# Tuning an antibody against ribosomal silencing factor RsfS

The target, RsfS from Gammaproteobacteria: MDASKQTDTIIEILEENKASDITKIDVQHLTSTVDFMVIANGTSTRHIKALSEIVLRESKKIKITSIGIEGEDGSDWILIDFQDFLVHLMIPRIREFYNIEKLWQFNSMENKKISE

The starting antibody Fv, with its heavy and light chains: VH: QVQLVESGGGVVRPGRSLRLSCAASGFTISSYQMNWVRQAPGKGLEWVAYILPKPSYKYYRDSVKGRFTISRDDSKNTLYLQMNSLRTEDTAVYYCARIGTVYLYFGLAHIGMDVWGLGTTVTVSS VL: DIVMTQSPLSLSVTPGEPASISCRSSQSLLGPNGLTYLDWYLQKPGHSPQLLIYLVSNRLSGVPDRFSGSGSGTEYTLKISRVEAEDVGVYYCMQRTPGASTFGQGTKLEIK

Predicted starting complex, target first:
């Protein structure tokens, strides 16, 4: 399964578990480090923790392997590293504070807003 | 040329109000976190408030909460600080400042206050 | 609020000699992305503050390479390898994690 299809599968898991404002960014042509970024909101630190646990559990079942996770235990921002793509789980005000997806050189047609 | 220009400072008695303005040129204020920072005579820098781009979450230092309101008018490219119930300890030079950005592999990162105005002086005295 | 503590508060340096300024935070400034949200500013006499170093160790464009920043966790250092007359002013560290931003007290650097 290629990195784009892997990210779409992770997005489905996030949607099913009530993550909101999910954005996928294709960064293949801008960096060689990762191919895609996924950014999603949870409602609380507890919710983003639960989302991270669910994503890790369900991705393992379908052989999508993470190589690292940062920001557990009360964090308002969790980062999961799947090597070819990154998943950022954030509380809305923290997402706006850090504003990591506002890469003004990215084409907005490639950024999918999955939920509101 | 990127520039910030503050105005609206003055001398007022305690309990009165002032509204500070910060006009931006050379960039679009709505795309950036904007800050007010003050400096009392002979003292160090003190952060006052910031406003985020979108949604425009606002944060204040505790000593000004409920008295000061940060806002911006994107159509005028201008940041504001409404200061109510002024106290003598609010006497300071007030700066507006922009948080800059840099591109990193995981996305955009904020680099601190890379553009500052020249400041406007507020004096609160009897 | 995160308390930022600078040391020393005043520093008198012979031109050409090194200077070192310490900053300590009351809690970690590390974000989940591996970046640490600590900056350094200089306010020259009669001027607005200016950004020198962002995210611990990155010089802003135009800042001389004699300025360097380092640190991790709660301990940070700004070094000037050879102090020049134009370096006179007050140096501030600042944290910018979510919530209130806070400055250190400032370190006044003077020439002997």
């Amino acid at each position: 399964m290629d990195a784009s299809k892997q990210t779409d599968t992770i997005i489905e898991i996030l949607e099913e578990n009530k993550a909101s404002d999910i954005t996928k960014i294709d960064v293949q042509h801008l960096t060689s480090t990762v191919d895609f970024m996924v950014i999603a909101n949870g409602t609380s630190t507890r919710h983003i923790k639960a989302l991270s646990e669910i994503v890790l559990r369900e991705s393992k079942k379908i052989k999508i392997t993470s190589i690292g996770i940062e920001g557990e235990d009360g964090s308002d921002w969790i980062l999961i590293d799947f090597q070819d793509f990154l998943v950022h789980l954030m509380i809305p005000r923290i997402r706006e504070f850090y504003n990591i997806e506002k890469l003004w050189q990215f084409n907005s047609m490639e950024n999918k807003k999955i939920s509101e | 040329q990127v520039q910030l220009v503050e105005s609206g400072g003055g001398v007022v008695r305690p309990g009165r109000s002032l509204r500070l303005s910060c006009a931006a040129s050379g960039f679009t204020i709505s795309s950036y976190q904007m800050n007010w920072v003050r400096q009392a005579p002979g003292k160090g820098l003190e952060w006052v408030a910031y406003i985020l781009p979108k949604p425009s979450y606002k944060y204040y230092r505790d000593s000004v909460k409920g008295r000061f309101t940060i806002s911006r008018d994107d159509s005028k490219n201008t940041l504001y600080l409404q200061m109510n119930s002024l106290r003598t300890e609010d006497t300071a030079v007030y700066y507006c400042a922009r948080i800059g950005t840099v591109y990193l592999y995981f996305g955009l990162a904020h680099i601190g206050m890379d553009v500052w105005g020249l400041g406007t002086t507020v004096t609160v005295s009897s | 609020d995160i308390v930022m503590t600078q040391s020393p508060l005043s520093l008198s340096v012979t031109p050409g000699e090194p200077a070192s300024i310490s900053c300590r935070s009351s809690q970690s400034l590390l974000g989940p992305n591996g970046l640490t949200y600590l900056d350094w500013y200089l306010q020259k006499p009669g001027h607005s503050p200016q950004l020198l170093i962002y995210l611990v160790s990155n010089r802003l464009s135009g800042v001389p390479d004699r300025f360097s920043g380092s640190g991790s966790g709660t301990e940070y250092t700004l070094k000037i390898s050879r102090v020049e007359a134009e370096d006179v002013g007050v140096y501030y560290c600042m944290q910018r994690t979510p919530g209130a931003s806070t400055f250190g007290q400032g370190t006044k650097l003077e020439i002997k």

Numbering runs sequentially along each chain rather than following an antibody scheme. The site on RsfS centers on a largely helical stretch from Pro92 to Phe106, mixing charged side chains with aromatic and aliphatic ones. Strand and loop residues, including Leu30, Asp76, Trp77 and Leu79, complete the surface.

All structures and binding outcomes here are computational estimates, and none has been measured. Each mutant is built on, and compared with, the best design so far: the incumbent. The starting antibody has no reliably predicted position on RsfS.

## 1. Heavy-chain Y50F and F106V, light-chain P32I and T97M

This combination comes out behind in the prediction. Neither it nor the starting antibody docks convincingly, so contacts cannot explain why.

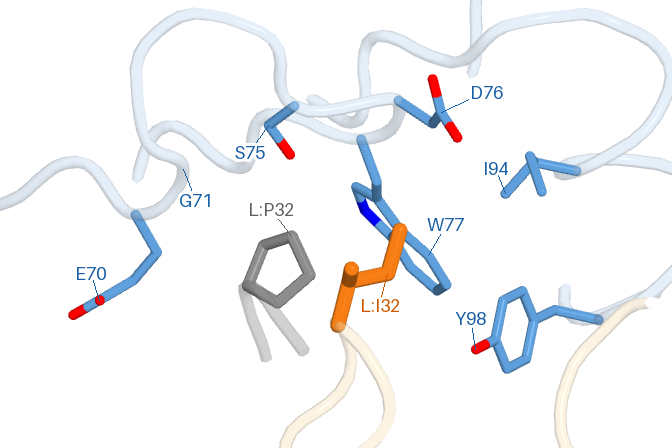
Light-chain P32I near target Glu70, Trp77 and Tyr98, with the old side chain gray, the new one orange and target residues blue. Dashes in these pictures mark polar contacts in a single prediction; some don't hold up in repeat predictions, and the text doesn't count them.

## 2. Heavy-chain L52F, light-chain Y37M

The pair underperforms in silico. CDR-H2 gains an aromatic ring and CDR-L1 loses one, but the antibody's placement stays uncertain.

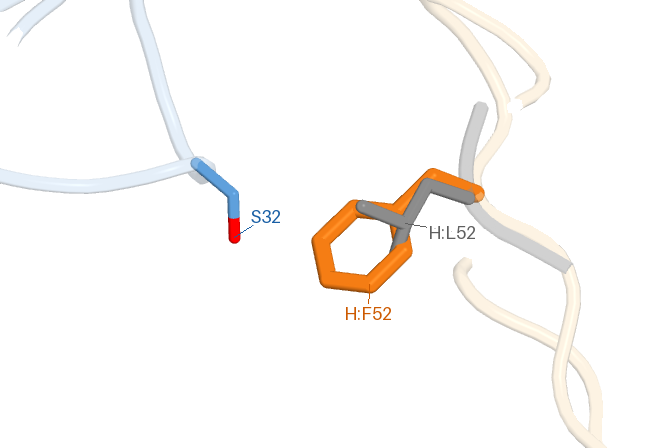
Heavy-chain L52F near target Ser32, with the old binder overlaid on the new pose.

## 3. Heavy-chain L52W and Y105F

These mutations are computed to be unfavorable. Enlarging position 52 and removing a CDR-H3 hydroxyl still yields no dependable interface to interpret.

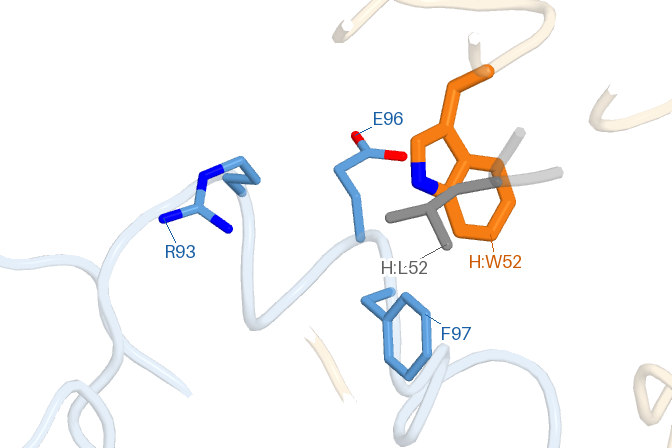
Heavy-chain L52W with target Arg93, Glu96 and Phe97.

## 4. Heavy-chain L52F

Alone, L52F also comes out behind in the prediction. Every mutant with an aromatic residue here has lost ground, hinting that the smaller leucine fits better, though there is no trustworthy pose to confirm it.

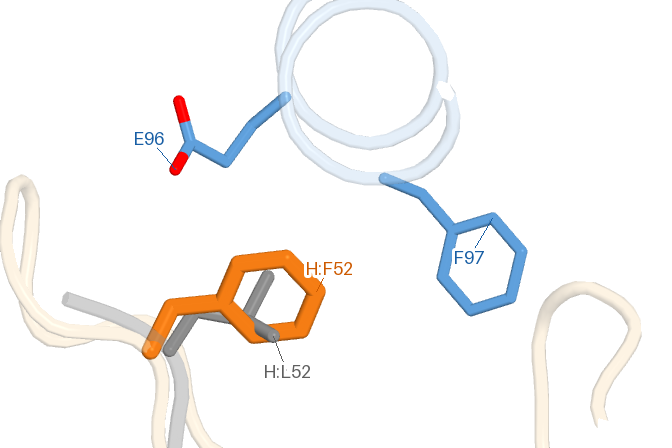
Heavy-chain L52F beside target Glu96 and Phe97, with the old binder overlaid on the new pose.

## 5. Light-chain G31K

This mutant outperforms the start by a wide margin in silico and becomes the incumbent. The antibody now docks confidently, with Lys31 of CDR-L1 resting against target Trp77 and Tyr98. Lysine's long hydrocarbon stem and positive tip both suit aromatic faces, so it plausibly supplies an anchor that glycine cannot.

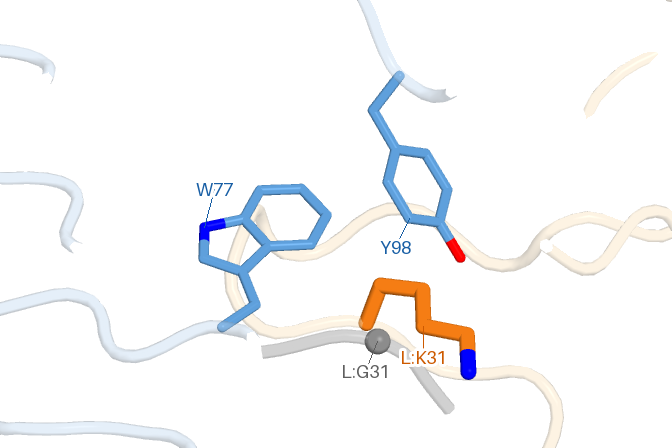
Light-chain G31K with target Trp77 and Tyr98.

## 6. Light-chain P32Y, P98V and G99D

The trio is computed to be strongly unfavorable, and the docking becomes uncertain again. In the incumbent, light-chain Pro32 lies against target Trp77, while Gly99 grazes target Arg93. Light-chain Pro98 nestles among target Ile94, Phe97 and Tyr98 and makes a backbone hydrogen bond to Arg93. Losing the rigid prolines may loosen both loops, but no single mutation can be blamed.

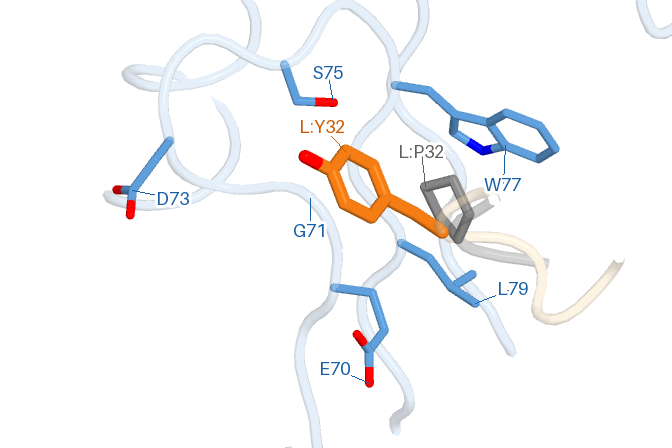
Light-chain P32Y near target Glu70, Trp77 and Leu79, with the mutant overlaid on the earlier pose.

## 7. Light-chain T97A

The prediction is essentially unchanged, so Thr97 stays. Threonine and alanine both merely brush target Phe97, suggesting this side chain contributes little. A new contact between light-chain Pro32 and target Glu70 brings no evident benefit.

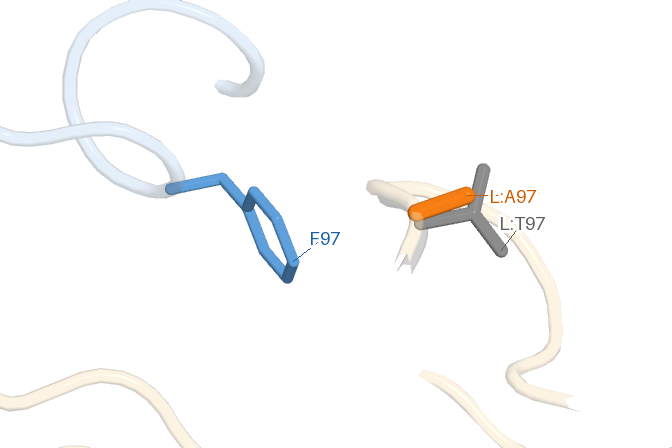
Light-chain T97A beside target Phe97.

## 8. Heavy-chain P53S and K54S

The serines come out ahead in the prediction and are carried forward. Position 53 trades packing against target Glu96 for a glancing contact with Asn99, while position 54 still only skims Glu96. Heavy-chain Tyr105 picks up target Thr31, but heavy-chain Tyr57 and Leu108 lose target Pro92 and Leu103, respectively. These contacts do not readily explain the gain.

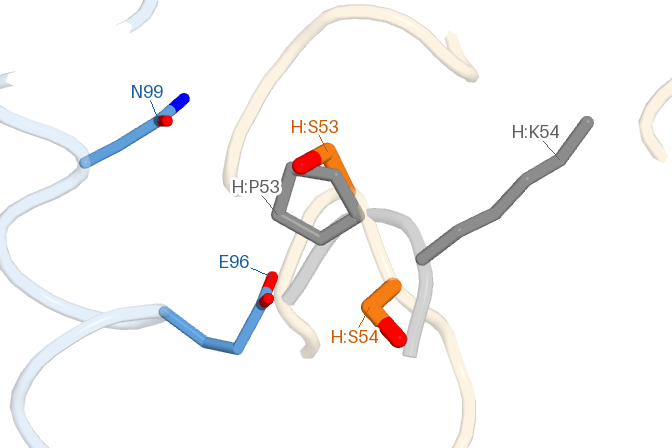
Heavy-chain P53S and K54S with target Glu96 and Asn99.

## 9. Heavy-chain L104F and Y105H, light-chain P32E and P98N

This mutant underperforms badly in silico. Light-chain Asn98 keeps target Ile94 and makes a backbone hydrogen bond to Tyr98, but loses proline's aromatic packing and its bond to target Arg93. Light-chain Glu32 retains target Trp77 and adds Glu70 and Ser75.

Heavy-chain position 105 exchanges packing on target Thr31 and Thr33 for a backbone hydrogen bond to Thr31, and position 104 remains without steady contact. The lost proline packing is a plausible cause, though it is not isolated.

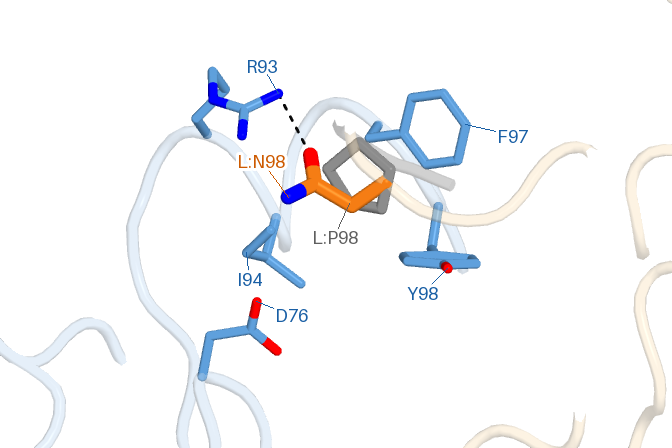
Light-chain P98N among target Arg93, Ile94, Phe97 and Tyr98.

## 10. Heavy-chain Y103R and L108E, light-chain T97S and G99N

The set is computed to be favorable, and all four mutations join the incumbent. Light-chain Asn99 hydrogen-bonds to target Asp76 and Arg93, where glycine had no steady contact. Its amide both donates and accepts, which suits these oppositely charged partners. Light-chain Ser97 stays peripheral.

Heavy-chain Glu108 still packs against target Lys102, but leaves Asn99 of the target and moves its backbone pairing from Ile100 to Lys102. Heavy-chain Arg103 gives up tyrosine's packing on target Leu103 and only grazes the target's tail.

The pose shifts too. Heavy-chain Ser53 and Ser54 gain backbone hydrogen bonds to target Glu96, heavy-chain Gln33 meets target Phe97, and heavy-chain Tyr105 leaves target Thr31. Credit belongs to the combination.

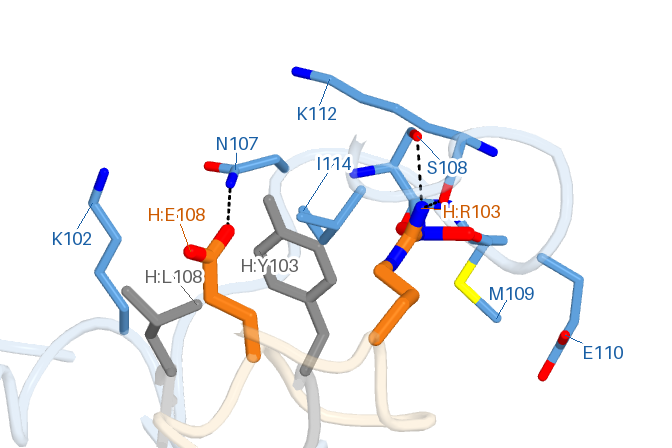
Heavy-chain Y103R and L108E with target Lys102, Lys112 and Ile114, the old binder overlaid on the new pose.

## 11. Heavy-chain F106Y

This mutation ties in silico and is not kept. Either ring reaches target Leu30, but tyrosine swaps target Leu103 and Phe106 for Trp104, apparently an even trade.

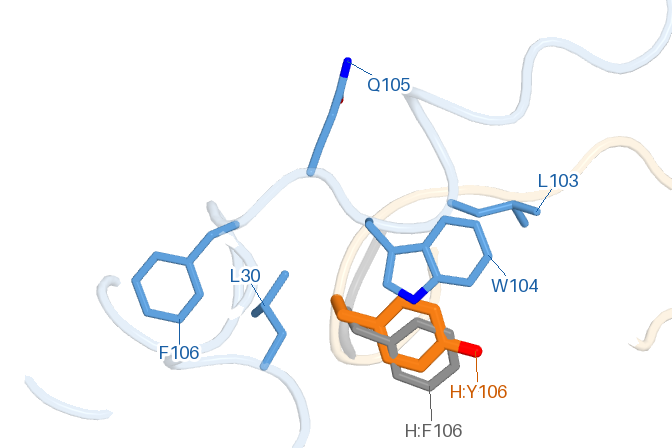
Heavy-chain F106Y among target Leu30, Leu103, Trp104 and Phe106.

## 12. Heavy-chain A109D

The change is computed to be roughly neutral, and Ala109 remains. Aspartate packs against target Leu103, which alanine scarcely reaches, and light-chain Pro32 gains target Glu70. Extra contact may count for little when it puts a charge beside a nonpolar side chain.

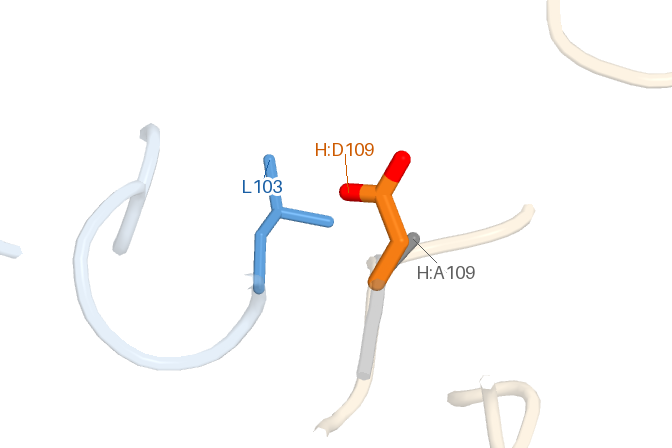
Heavy-chain A109D beside target Leu103.

## 13. Light-chain N33L, P98Q and N99V

This mutant comes out far behind in the prediction. Position 33 leaves target Trp77 and Ile100 for His88. Gln98 keeps only faint contact with target Phe97 and Tyr98. Val99 touches target Arg93 but cannot reproduce asparagine's hydrogen bonds.

Although light-chain Ser97 gains a backbone hydrogen bond to target Tyr98, heavy-chain Tyr59 and His110 lose target Arg93 and Phe97, respectively. The disruption seems to spread across both chains.

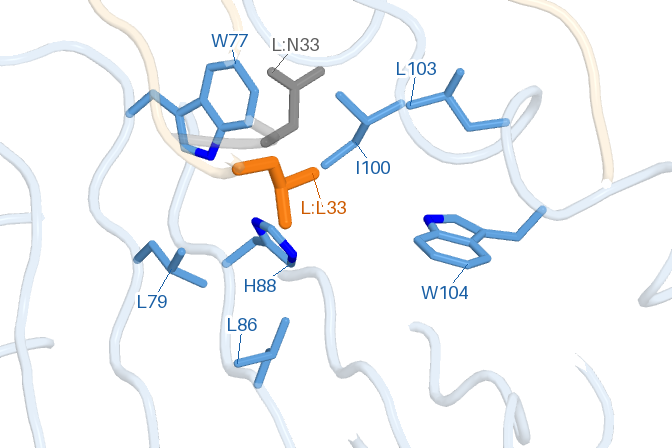
Light-chain N33L near target Trp77, His88 and Ile100.

## 14. Heavy-chain V102G, R103V and L104Y

These mutations outperform the incumbent in silico and are adopted. Positions 102 and 103 shed marginal contacts with the target's tail. Tyr104 packs against target Leu103, whereas the old leucine only brushed target Phe106.

Nearby, heavy-chain Tyr105 gains target Trp104. Heavy-chain Phe106 stops packing on target Leu103 but, together with Gly107, now hydrogen-bonds to it backbone to backbone. Heavy-chain His110 loses its packing on target Asn99. A better-seated CDR-H3 may explain the gain, with no one mutation shown to be responsible.

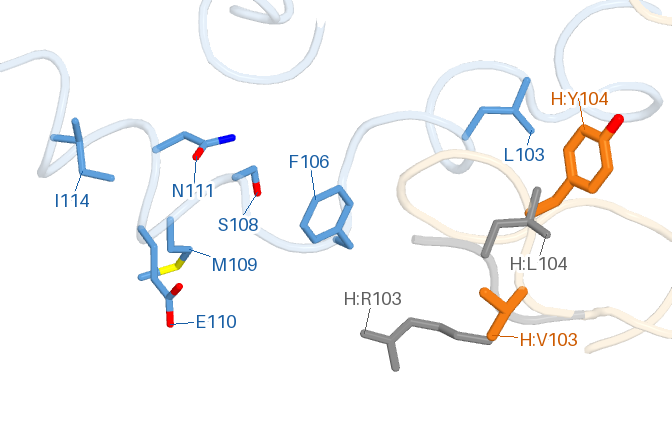
Heavy-chain R103V and L104Y with target Leu103, Phe106 and Ile114.

## 15. Heavy-chain S54K, light-chain P98Q and N99Y

The combination is computed to be highly unfavorable. Heavy-chain positions 53 and 54 lose their hydrogen bonds to target Glu96, which Lys54 hardly touches despite its complementary charge. Light-chain Tyr99 bonds to target Asp76 but no longer to Arg93.

Light-chain Gln98 preserves proline's contacts and even adds hydrogen bonds to target Asp76 and Tyr98. The bonds lost elsewhere, or the loss of proline's rigidity, may outweigh those additions.

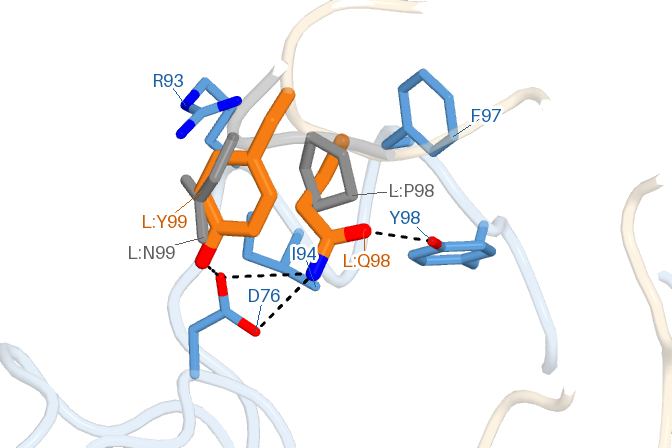
Light-chain P98Q and N99Y with target Asp76, Arg93, Phe97 and Tyr98.

## What RsfS wants from a binder

The best design is mutant 14, far ahead of the start in the prediction and with a confidently modelled interface. It carries heavy-chain P53S, K54S, V102G, Y103V, L104Y and L108E, plus light-chain G31K, T97S and G99N.

Its sequence: VH: QVQLVESGGGVVRPGRSLRLSCAASGFTISSYQMNWVRQAPGKGLEWVAYILSSPSYKYYRDSVKGRFTISRDDSKNTLYLQMNSLRTEDTAVYYCARIGTGVYYFGEAHIGMDVWGLGTTVTVSS VL: DIVMTQSPLSLSVTPGEPASISCRSSQSLLKPNGLTYLDWYLQKPGHSPQLLIYLVSNRLSGVPDRFSGSGSGTEYTLKISRVEAEDVGVYYCMQRSPNASTFGQGTKLEIK

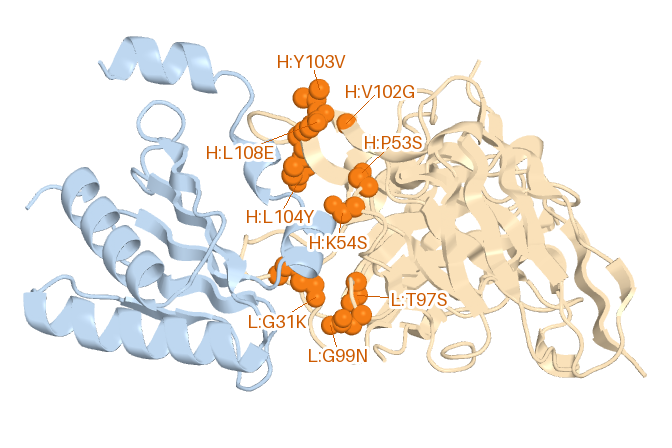
The final complex, with RsfS pale blue, the antibody pale orange and side chains that differ from the start as orange spheres.

On the light chain, the predictions favor covering the target's aromatic surface. Lys31 against target Trp77 and Tyr98 is the only gain traced to a single mutation. They also favor compact, rigid prolines at 32 and 98, and an amide at 99 bridging target Asp76 and Arg93.

On the heavy chain, they favor leucine at 52 against target Glu96 and Phe97, followed by small polar residues that hydrogen-bond to Glu96. In CDR-H3, they favor aromatics at 104 through 106 over target Leu30, Leu103 and Trp104, while positions 106 through 108 pair with the target's backbone.

The predictions discourage aromatics at heavy-chain 52 and replacing light-chain Pro32, Pro98 or Asn99. Every large loss includes a Pro98 substitution, although always alongside other mutations. Extra contacts or a matching charge alone are no assurance of a predicted gain.